# Side-chain swaps in a minibinder for a branched-chain amino acid aminotransferase

The target is a branched-chain amino acid aminotransferase from Planococcaceae.

Target sequence: MTTHFEVYSKETDELLHSFTQQDLSKAMSYFNDHLDHYLYVSKPEYQDFRIEGFVLETDDIFRFYNVLIGIYIPKSKMEIVKNEIDSIWNNPDFRYAFTYDANEGVAELNLPLNYLQGFDPTSSIETTIAFVESILKKFASSF

Starting binder: SREKRQYAYAVMKFVQYNLYFEVITRKALEGPTDELLEILARIREKIEIYFEKIIKYLLKQAQ

Structure prediction before any mutation:
């Protein structure tokens, strides 16, 4: 397994290109300028977090920076993830989406980063990936 | 697989936009504005897009 930073079209689901290190240094506002794209991030060490990878994107209606993650855990362990997110969640109106796919054995999370304590929306893509990784590490410490 | 990841993405977006639709609908019922109604229409369009992607994948799997 290798590290991947793959850009896809939301419309066609086609792989467009891979991010270079220079692309990773760009601000998260890159996704506001490319609403029709999402980034798929995968690394070999993500196996330790019980994930294959995650998606970064901007929601084009509300302009939230979203993370979409499949976490390979039993349904009973979703509460661990929910408790960790809820401890840093700052929005009284909107909720994140968190559902279970019993056929695949995966908990599916759509998480707007803008409502998480500690997220800086002006940071680089690389810094935001590190922020997401820190959250995934916290989940994994309790599995 | 890439195809399975794309399906999962569509499902997650479908679920999230339905949650947004519920919240914005409640706000509009309390006090409708042109802005809220426009947002609801845009959310509905997104729900339809991801629903179609989900159905397309499921029909392909049935073959």
């Amino acid at each position: 397994m290798t590290t991947h930073f793959e850009v896809y079209s939301k419309e066609t689901d086609e792989l467009l290109h891979s991010f270079t290190q220079q692309d990773l240094s760009k601000a998260m506002s890159y996704f506001n300028d490319h609403l029709d794209h999402y980034l798929y991030v995968s690394k070999p060490e993500y196996q330790d977090f019980r994930i294959e990878g995650f998606v970064l994107e901007t929601d084009d209606i509300f302009r939230f920076y979203n993370v979409l993650i499949g976490i390979y855990i039993p349904k009973s362990k979703m509460e661990i993830v929910k408790n960790e997110i809820d401890s840093i969640w700052n929005n009284p109106d909107f909720r994140y989406a968190f559902t279970y796919d019993a056929n695949e054995g995966v908990a599916e999370l759509n998480l707007p980063l803008n409502y998480l304590q500690g997220f800086d929306p002006t940071s680089s893509i690389e810094t935001t990936i590190a922020f997401v990784e820190s959250i995934l590490k916290k989940f994994a410490s309790s599995f | 697989s890439r195809e399975k990841r794309q399906y999962a993405y569509a499902v997650m977006k479908f679920v999230q936009y339905n949650l947004y639709f519920e919240v914005i609908t409640r706000k509009a019922l309390e006090g409708p504005t042109d802005e809220l109604l426009e947002i609801l229409a845009r959310i509905r369009e997104k729900i339809e897009i991801y629903f179609e992607k989900i159905i397309k994948y499921l029909l392909k799997q049935a073959q």

All structures and effects on binding here come from computer prediction, not laboratory measurement.

## Trial 1: V to I at position 23

Q: In the binder's first helix, V23 rests against target loop residues D93 and F94. How would this swap change the predicted interaction?

A: It would strengthen it, making this the best design so far. I23 only grazes target D93, F94 and R95, while binder K13 gains a salt bridge to target D59 and binder Q16 changes hydrogen-bond partners. The larger side chain may reseat the helix.

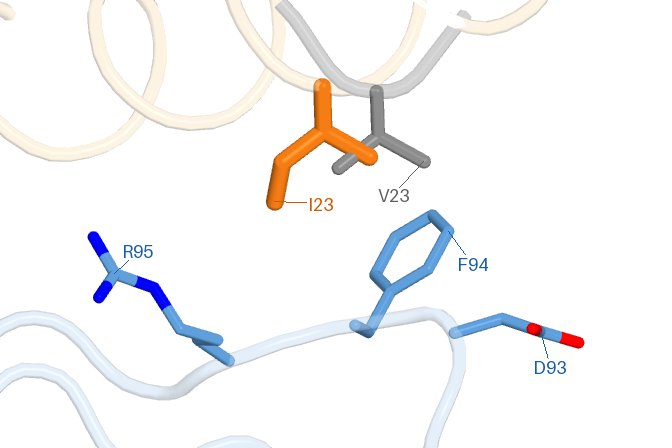
V to I at position 23 beside target D93, F94 and R95, with the old side chain gray, the new one orange and target residues blue. Only one of the repeated predictions is pictured each time, with dashes for its possible hydrogen bonds; the description keeps to bonds found in a majority of the models.

## Trial 2: R to F at position 5, K to Q at 13, L to I at 19, K to R at 53

Q: Binder R5, K13 and K53 form salt bridges with target E6, E57/D59 and D13 respectively; binder L19 touches target R95 and A97. Do these swaps weaken or strengthen the modelled grip?

A: They weaken it. Binder F5 meets target Y38, Y40 and V55, and binder Q13 hydrogen-bonds to target E57, but all those salt bridges disappear. Poorer charge pairing may be responsible.

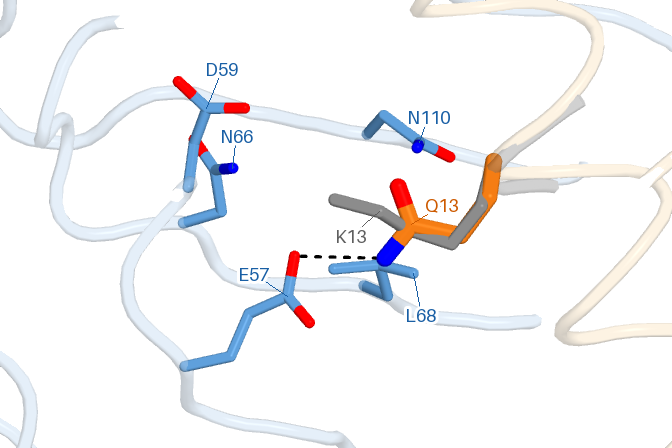
K to Q at position 13, near target E57, D59 and L68.

## Trial 3: R to Y at position 5, Q to H at 16, L to N at 19, Y to A at 20

Q: Binder R5 pairs with target E6, Q16 hydrogen-bonds to target N66, L19 touches target R95 and A97, and Y20 lies against target F62, F64 and F94. Is predicted binding increased, decreased or unchanged?

A: Decreased. Binder H16 and N19 find hydrogen bonds and Y5 meets target Y38 and Y40, but A20 cannot reach target F64. Removing a ring from this aromatic cluster is a plausible cost.

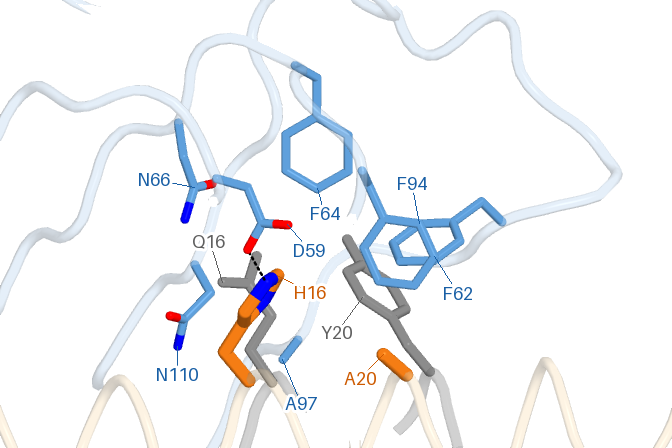
Q to H at position 16 and Y to A at 20, near target D59, F62, F64 and F94.

## Trial 4: R to I at position 5, V to K at 11, M to R at 12, Q to A at 16

Q: Binder R5 contacts target E6 and Y40, V11 grazes target E108, M12 spans target L68, I69 and E108 to N110, and Q16 bonds to target N66. Do these swaps make the modelled binder stick better?

A: Yes, predicted binding improves, and all four are carried forward. Binder I5 nestles against target Y8 and Y40, K11 pairs with target D101 and E108, R12 also pairs with E108, and A16 still touches target N110. Hydrophobic fit and charge matching may both help, but no swap is isolated.

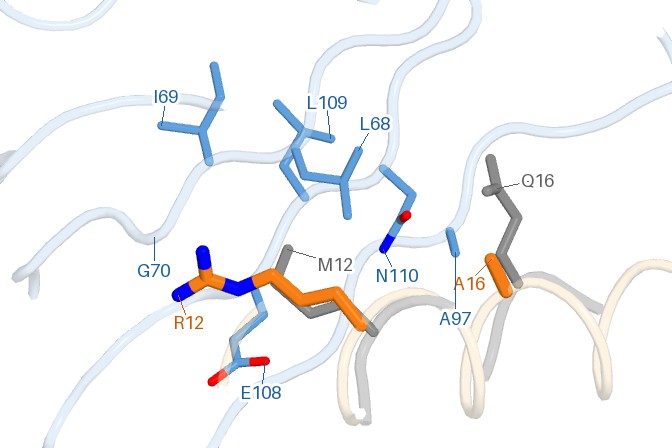
M to R at position 12 and Q to A at 16, near target L68, E108 and N110.

## Trial 5: K to H at position 11, Y to K at 17, L to Y at 19, I to A at 23

Q: Binder K11 pairs with target D101 and E108, Y17 hydrogen-bonds to target D59 and touches I61, and L19 and I23 cover target F94, R95 and A97. How would these swaps change the predicted interaction?

A: They would weaken it greatly. Binder H11 and Y19 keep some contact, but K17 misses target D59 and A23 has no stable partner. Loosening two separate patches probably adds up.

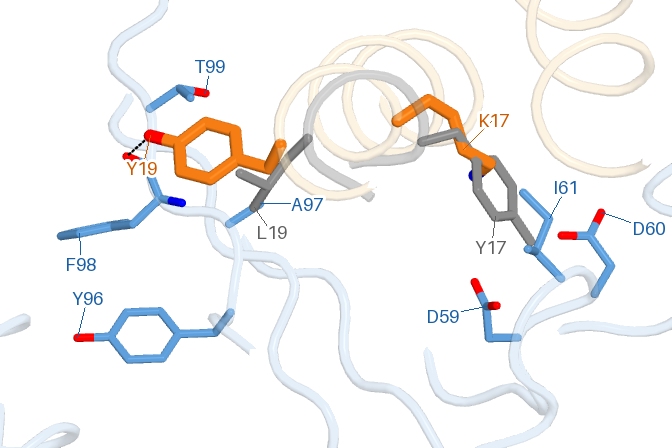
L to Y at position 19 and Y to K at 17, near target D59, I61, A97 and T99.

## Trial 6: K to L at position 11

Q: Binder K11 forms salt bridges to target strand residues D101 and E108. Does this swap weaken or strengthen the computed grip?

A: Neither; it is essentially unchanged, and lysine stays. Binder L11 makes no lasting contact, so those bridges seem dispensable, perhaps because water competes for the charges.

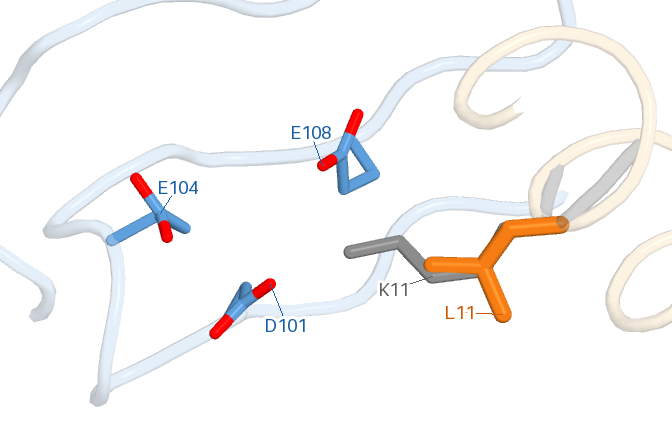
K to L at position 11, near target D101 and E108.

## Trial 7: R to K at position 2, Q to F at 6, Y to Q at 17, Y to I at 20

Q: Binder R2 touches target Y8 and L15, Q6 bonds to target D13's backbone, and Y17 and Y20 cover target D59, I61, F62, F64 and F94. How would you classify the predicted effect on binding?

A: Sharply decreased. Binder K2 gains a salt bridge to target E6, but F6 loses the backbone bond. Binder Q17 keeps its bond to target D59 without touching I61, and I20 misses target F64. Losing both rings' packing likely hurts.

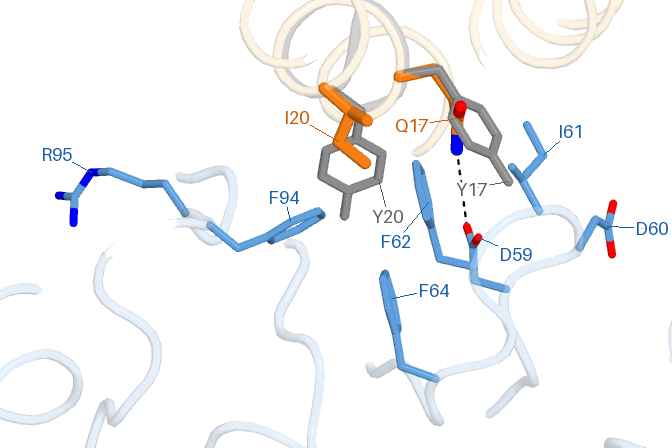
Y to I at position 20 and Y to Q at 17, near target D59, I61, F64 and F94.

## Trial 8: K to Y at position 11, K to Q at 13, Y to K at 17, L to I at 19

Q: Binder K11 pairs with target D101/E108, K13 with target E57/D59, Y17 bonds to target D59, and L19 touches target R95 and A97. Would the binder be expected to stick better?

A: No, predicted binding worsens. Binder Y11 and Q13 lose their salt bridges, and I19 leaves target R95. Binder K17 pairs with target D59 and D60, but apparently cannot offset the combined losses.

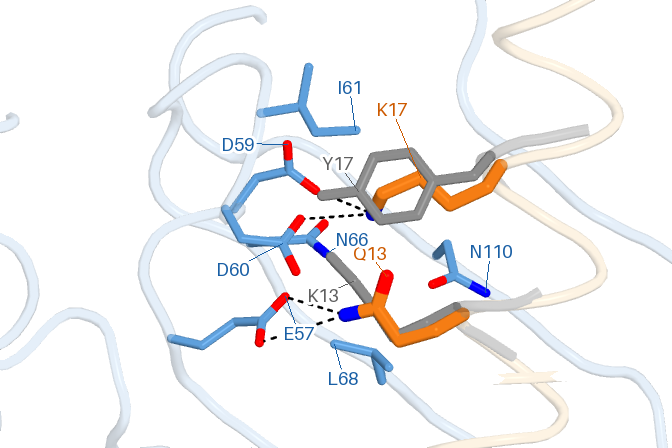
K to Q at position 13 and Y to K at 17, near target E57, D59 and D60.

## Trial 9: K to R at position 53

Q: In the binder's second helix, K53 pairs with target D13 and bonds to target E11's backbone. How would this swap change the modelled interaction?

A: It likely wouldn't, and lysine stays. Binder R53 gives up the salt bridge but bonds to the backbone of both target K10 and E11, seemingly an even trade.

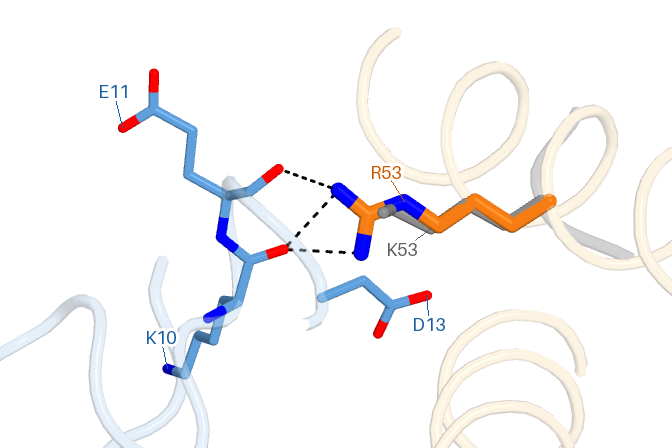
K to R at position 53, near target K10, E11 and D13.

## Trial 10: I to M at position 5

Q: Binder I5 sits against target strand residues Y8 and Y40. Could you advise whether this swap weakens or strengthens the predicted grip?

A: Neither, so isoleucine remains. Binder M5 keeps both partners and adds target Y38. These rings appear to accept either hydrophobic chain.

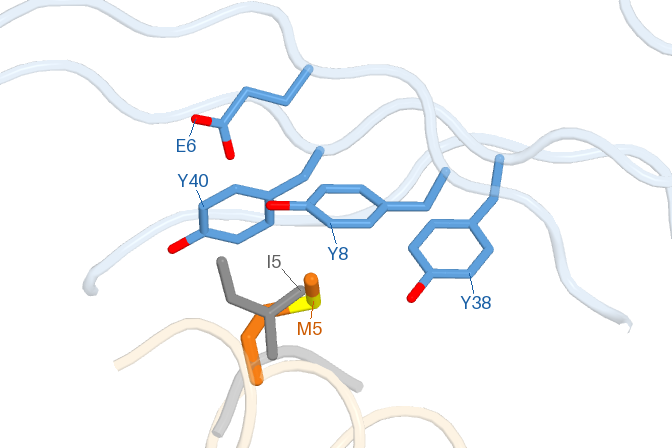
I to M at position 5, near target Y8, Y38 and Y40.

## Trial 11: Y to I at position 9, K to Y at 11, K to H at 46, K to N at 53

Q: Binder Y9 touches target K10, Y38, V55 and L68 and hydrogen-bonds to E57; binder K11, K46 and K53 pair with target D101/E108, D60 and D13 respectively. Is computed binding increased, decreased or unchanged?

A: Decreased. Binder I9 reaches only target Y38 and V55, Y11 and H46 keep contact without salt bridges, and N53 disengages. Reduced coverage at position 9 may contribute.

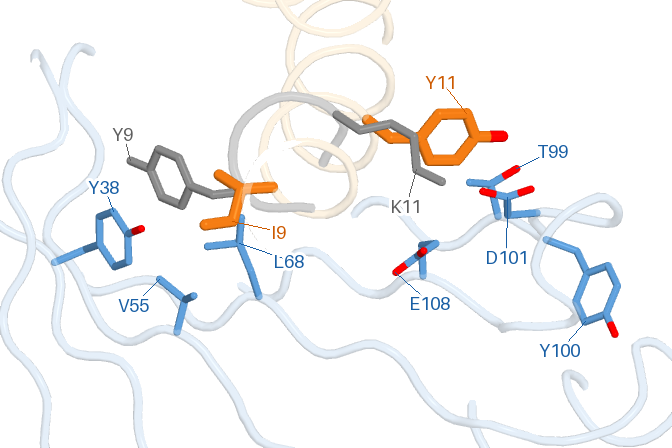
Y to I at position 9 and K to Y at 11, near target Y38, V55, L68 and E108.

## Trial 12: I to W at position 5, Y to H at 17, R to F at 42, K to H at 46

Q: Binder I5 touches target Y8 and Y40, while binder Y17, R42 and K46 clasp target D59, D60 and I61. Do these swaps improve predicted binding?

A: No, they make it much worse. Binder W5 shifts from target Y8 toward V55, H17 detaches, F42 cannot bond to target D60's backbone, and H46 keeps a hydrogen bond but no salt bridge. Binder Y20 also leaves target F64 and F94, suggesting wider disruption.

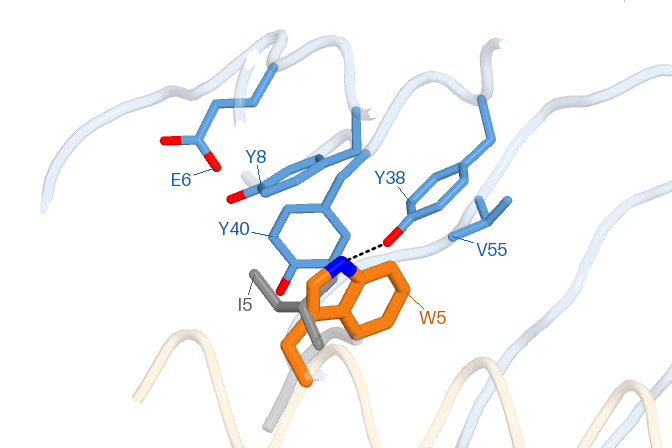
I to W at position 5, near target Y8, Y40 and V55.

## Trial 13: I to L at position 39

Q: Binder I39, in the second helix, leans on target F62. How would this swap change the computed interaction?

A: It likely wouldn't, and isoleucine stays. Binder L39 meets the same ring, probably an equivalent fit, although binder R42 loses its bond to target D60's backbone.

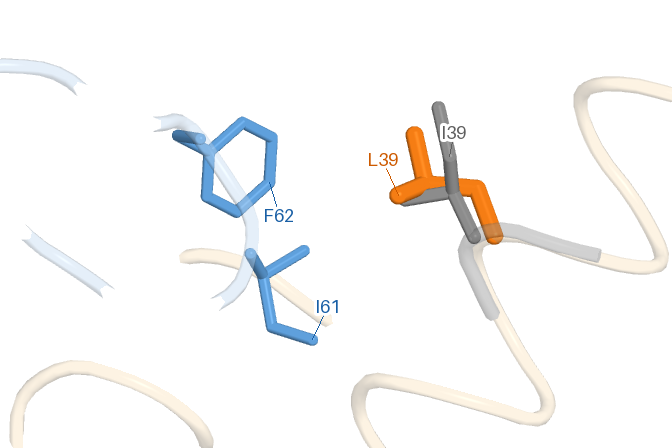
I to L at position 39, near target I61 and F62.

## Trial 14: I to E at position 43

Q: Binder I43 lies against target loop residues I61 and F62. Does this swap weaken or strengthen the modelled grip?

A: It weakens it. Binder E43 touches the same residues, but likely pays for placing a charge against hydrophobic side chains, close to acidic target D60.

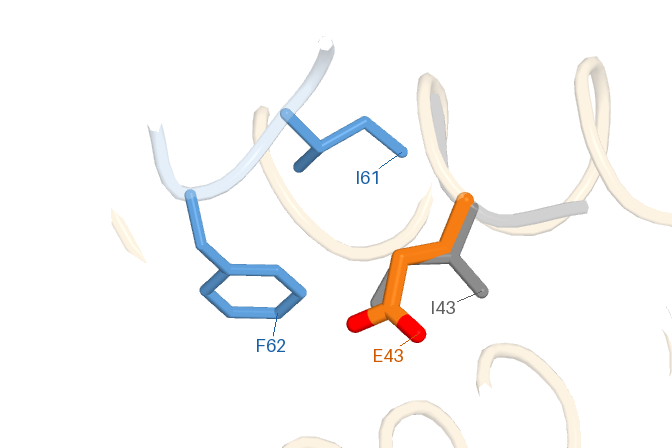
I to E at position 43, near target I61 and F62.

## Trial 15: Y to W at position 9

Q: Binder Y9 covers target K10, Y38, V55, E57 and L68, hydrogen-bonding to E57. How would you classify this swap's predicted effect on binding?

A: Unchanged, so tyrosine remains. Binder W9 covers the same residues without the hydrogen bond, suggesting that a broad ring matters more than the hydroxyl.

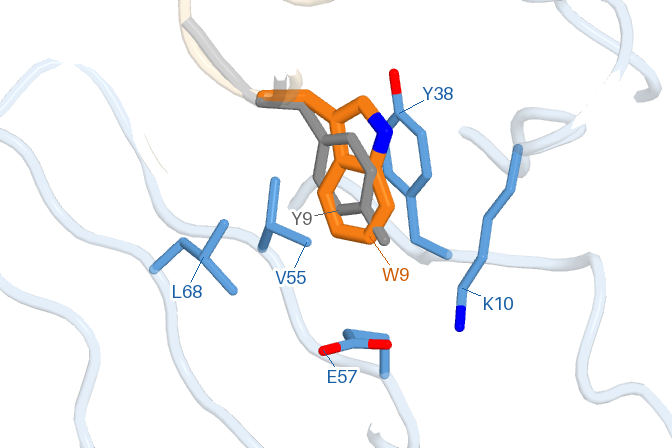
Y to W at position 9, near target Y38, V55, E57 and L68.

## Trial 16: R to F at position 2, Q to H at 6, V to R at 15, Y to W at 20

Q: Binder R2 touches target Y8 and L15, Q6 bonds to target D13's backbone, V15 skims target A97 and T99, and Y20 meets target F62, F64 and F94. Does the modelled binder stick better with these swaps?

A: No, predicted binding stays roughly where it was, and none is kept. Binder F2, H6 and W20 preserve those contacts, which may explain the tolerance. New salt bridges from binder R15 to target D101 and E108 bring no net gain.

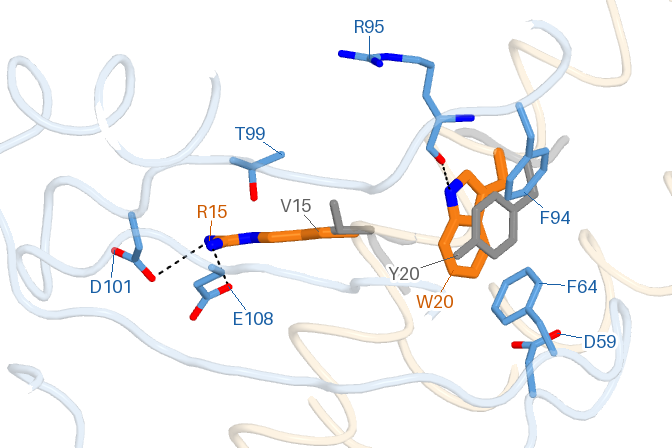
Y to W at position 20 and V to R at 15, near target F64, F94, D101 and E108.

## Trial 17: I to R at position 5, K to V at 11, R to Q at 12, I to V at 23

Q: Binder I5 touches target Y8 and Y40, K11 and R12 both pair with target E108, and I23 meets target F94 and R95. How would these swaps change the predicted interaction?

A: They would weaken it. Binder R5 pairs with target E6 and Q12 makes hydrogen bonds, but V11 disengages and V23 loses target F94. Undoing trial 1's swap probably contributes.

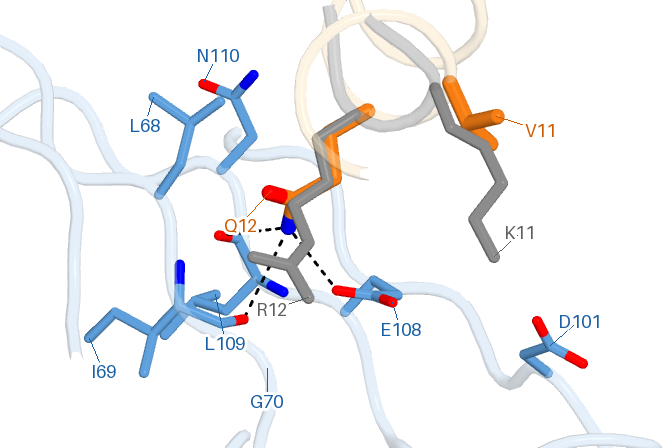
R to Q at position 12 and K to V at 11, near target L68, D101 and E108.

## Trial 18: R to H at position 12

Q: Binder R12 touches target L68, pairs with E108 and bonds through its backbone to N110. Does this swap weaken or strengthen the computed grip?

A: Neither, and arginine stays. Binder H12 loses the salt bridge but adds packing on target I69, L109 and N110 and hydrogen bonds to the last two, which may compensate.

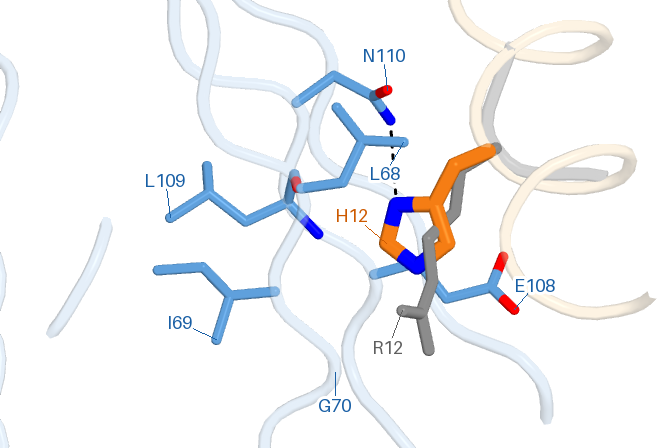
R to H at position 12, near target I69, E108, L109 and N110.

## Trial 19: Q to G at position 6, K to I at 11, A to M at 16, K to D at 46

Q: Binder Q6 bonds to target D13's backbone, K11 pairs with target D101/E108, A16 touches target N110, and K46 pairs with target D60. Is predicted binding increased, decreased or unchanged?

A: Decreased. Binder M16 adds contact with target A97, but G6 and I11 largely let go, and D46 faces the like charge of target D60. Repulsion and glycine's poor helix propensity are both plausible causes.

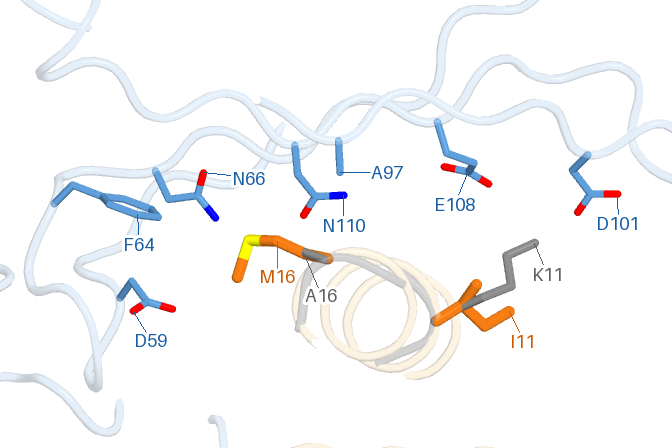
A to M at position 16 and K to I at 11, near target A97, E108 and N110.

## The overall best design

Trial 4 gives the best design, predicted to bind far better than the start, with a confidently modelled interface. It carries R to I at position 5, V to K at 11, M to R at 12, Q to A at 16 and V to I at 23.

Final binder: SREKIQYAYAKRKFVAYNLYFEIITRKALEGPTDELLEILARIREKIEIYFEKIIKYLLKQAQ

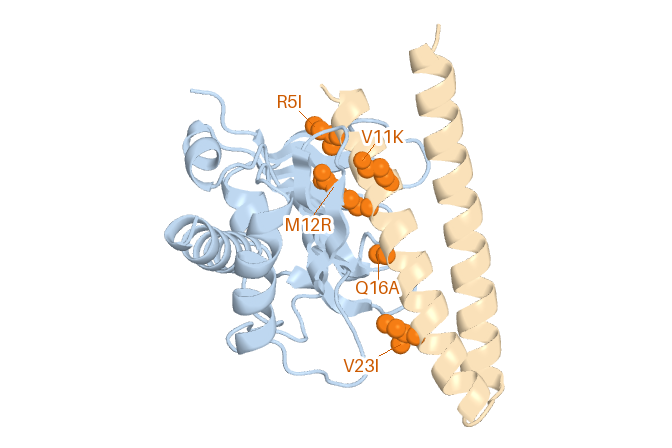
The final complex, with the target pale blue, the binder pale orange and side chains that differ from the start as orange spheres.

## What this target wants

The predictions favor large aromatic side chains along the binder's first helix: tyrosine or tryptophan at position 9, over target Y38, V55 and L68, and at 20, among target F62, F64 and F94. They also favor tyrosine at 17, against target D59 and I61. Every design replacing that tyrosine, or shrinking 9 or 20, fares worse, though always alongside other swaps.

Hydrophobic chains suit binder position 5 (isoleucine or methionine), 23 (isoleucine over valine), 39 (isoleucine or leucine) and 43 (isoleucine). Lysines at binder positions 13 and 46 appear to suit target E57, D59 and D60, although neither is tested alone. Individual salt bridges from binder positions 11, 12 and 53 are replaceable.

The models argue against stripping the rings, putting an acid at binder position 43 and, less certainly, placing one at 46 opposite target D60.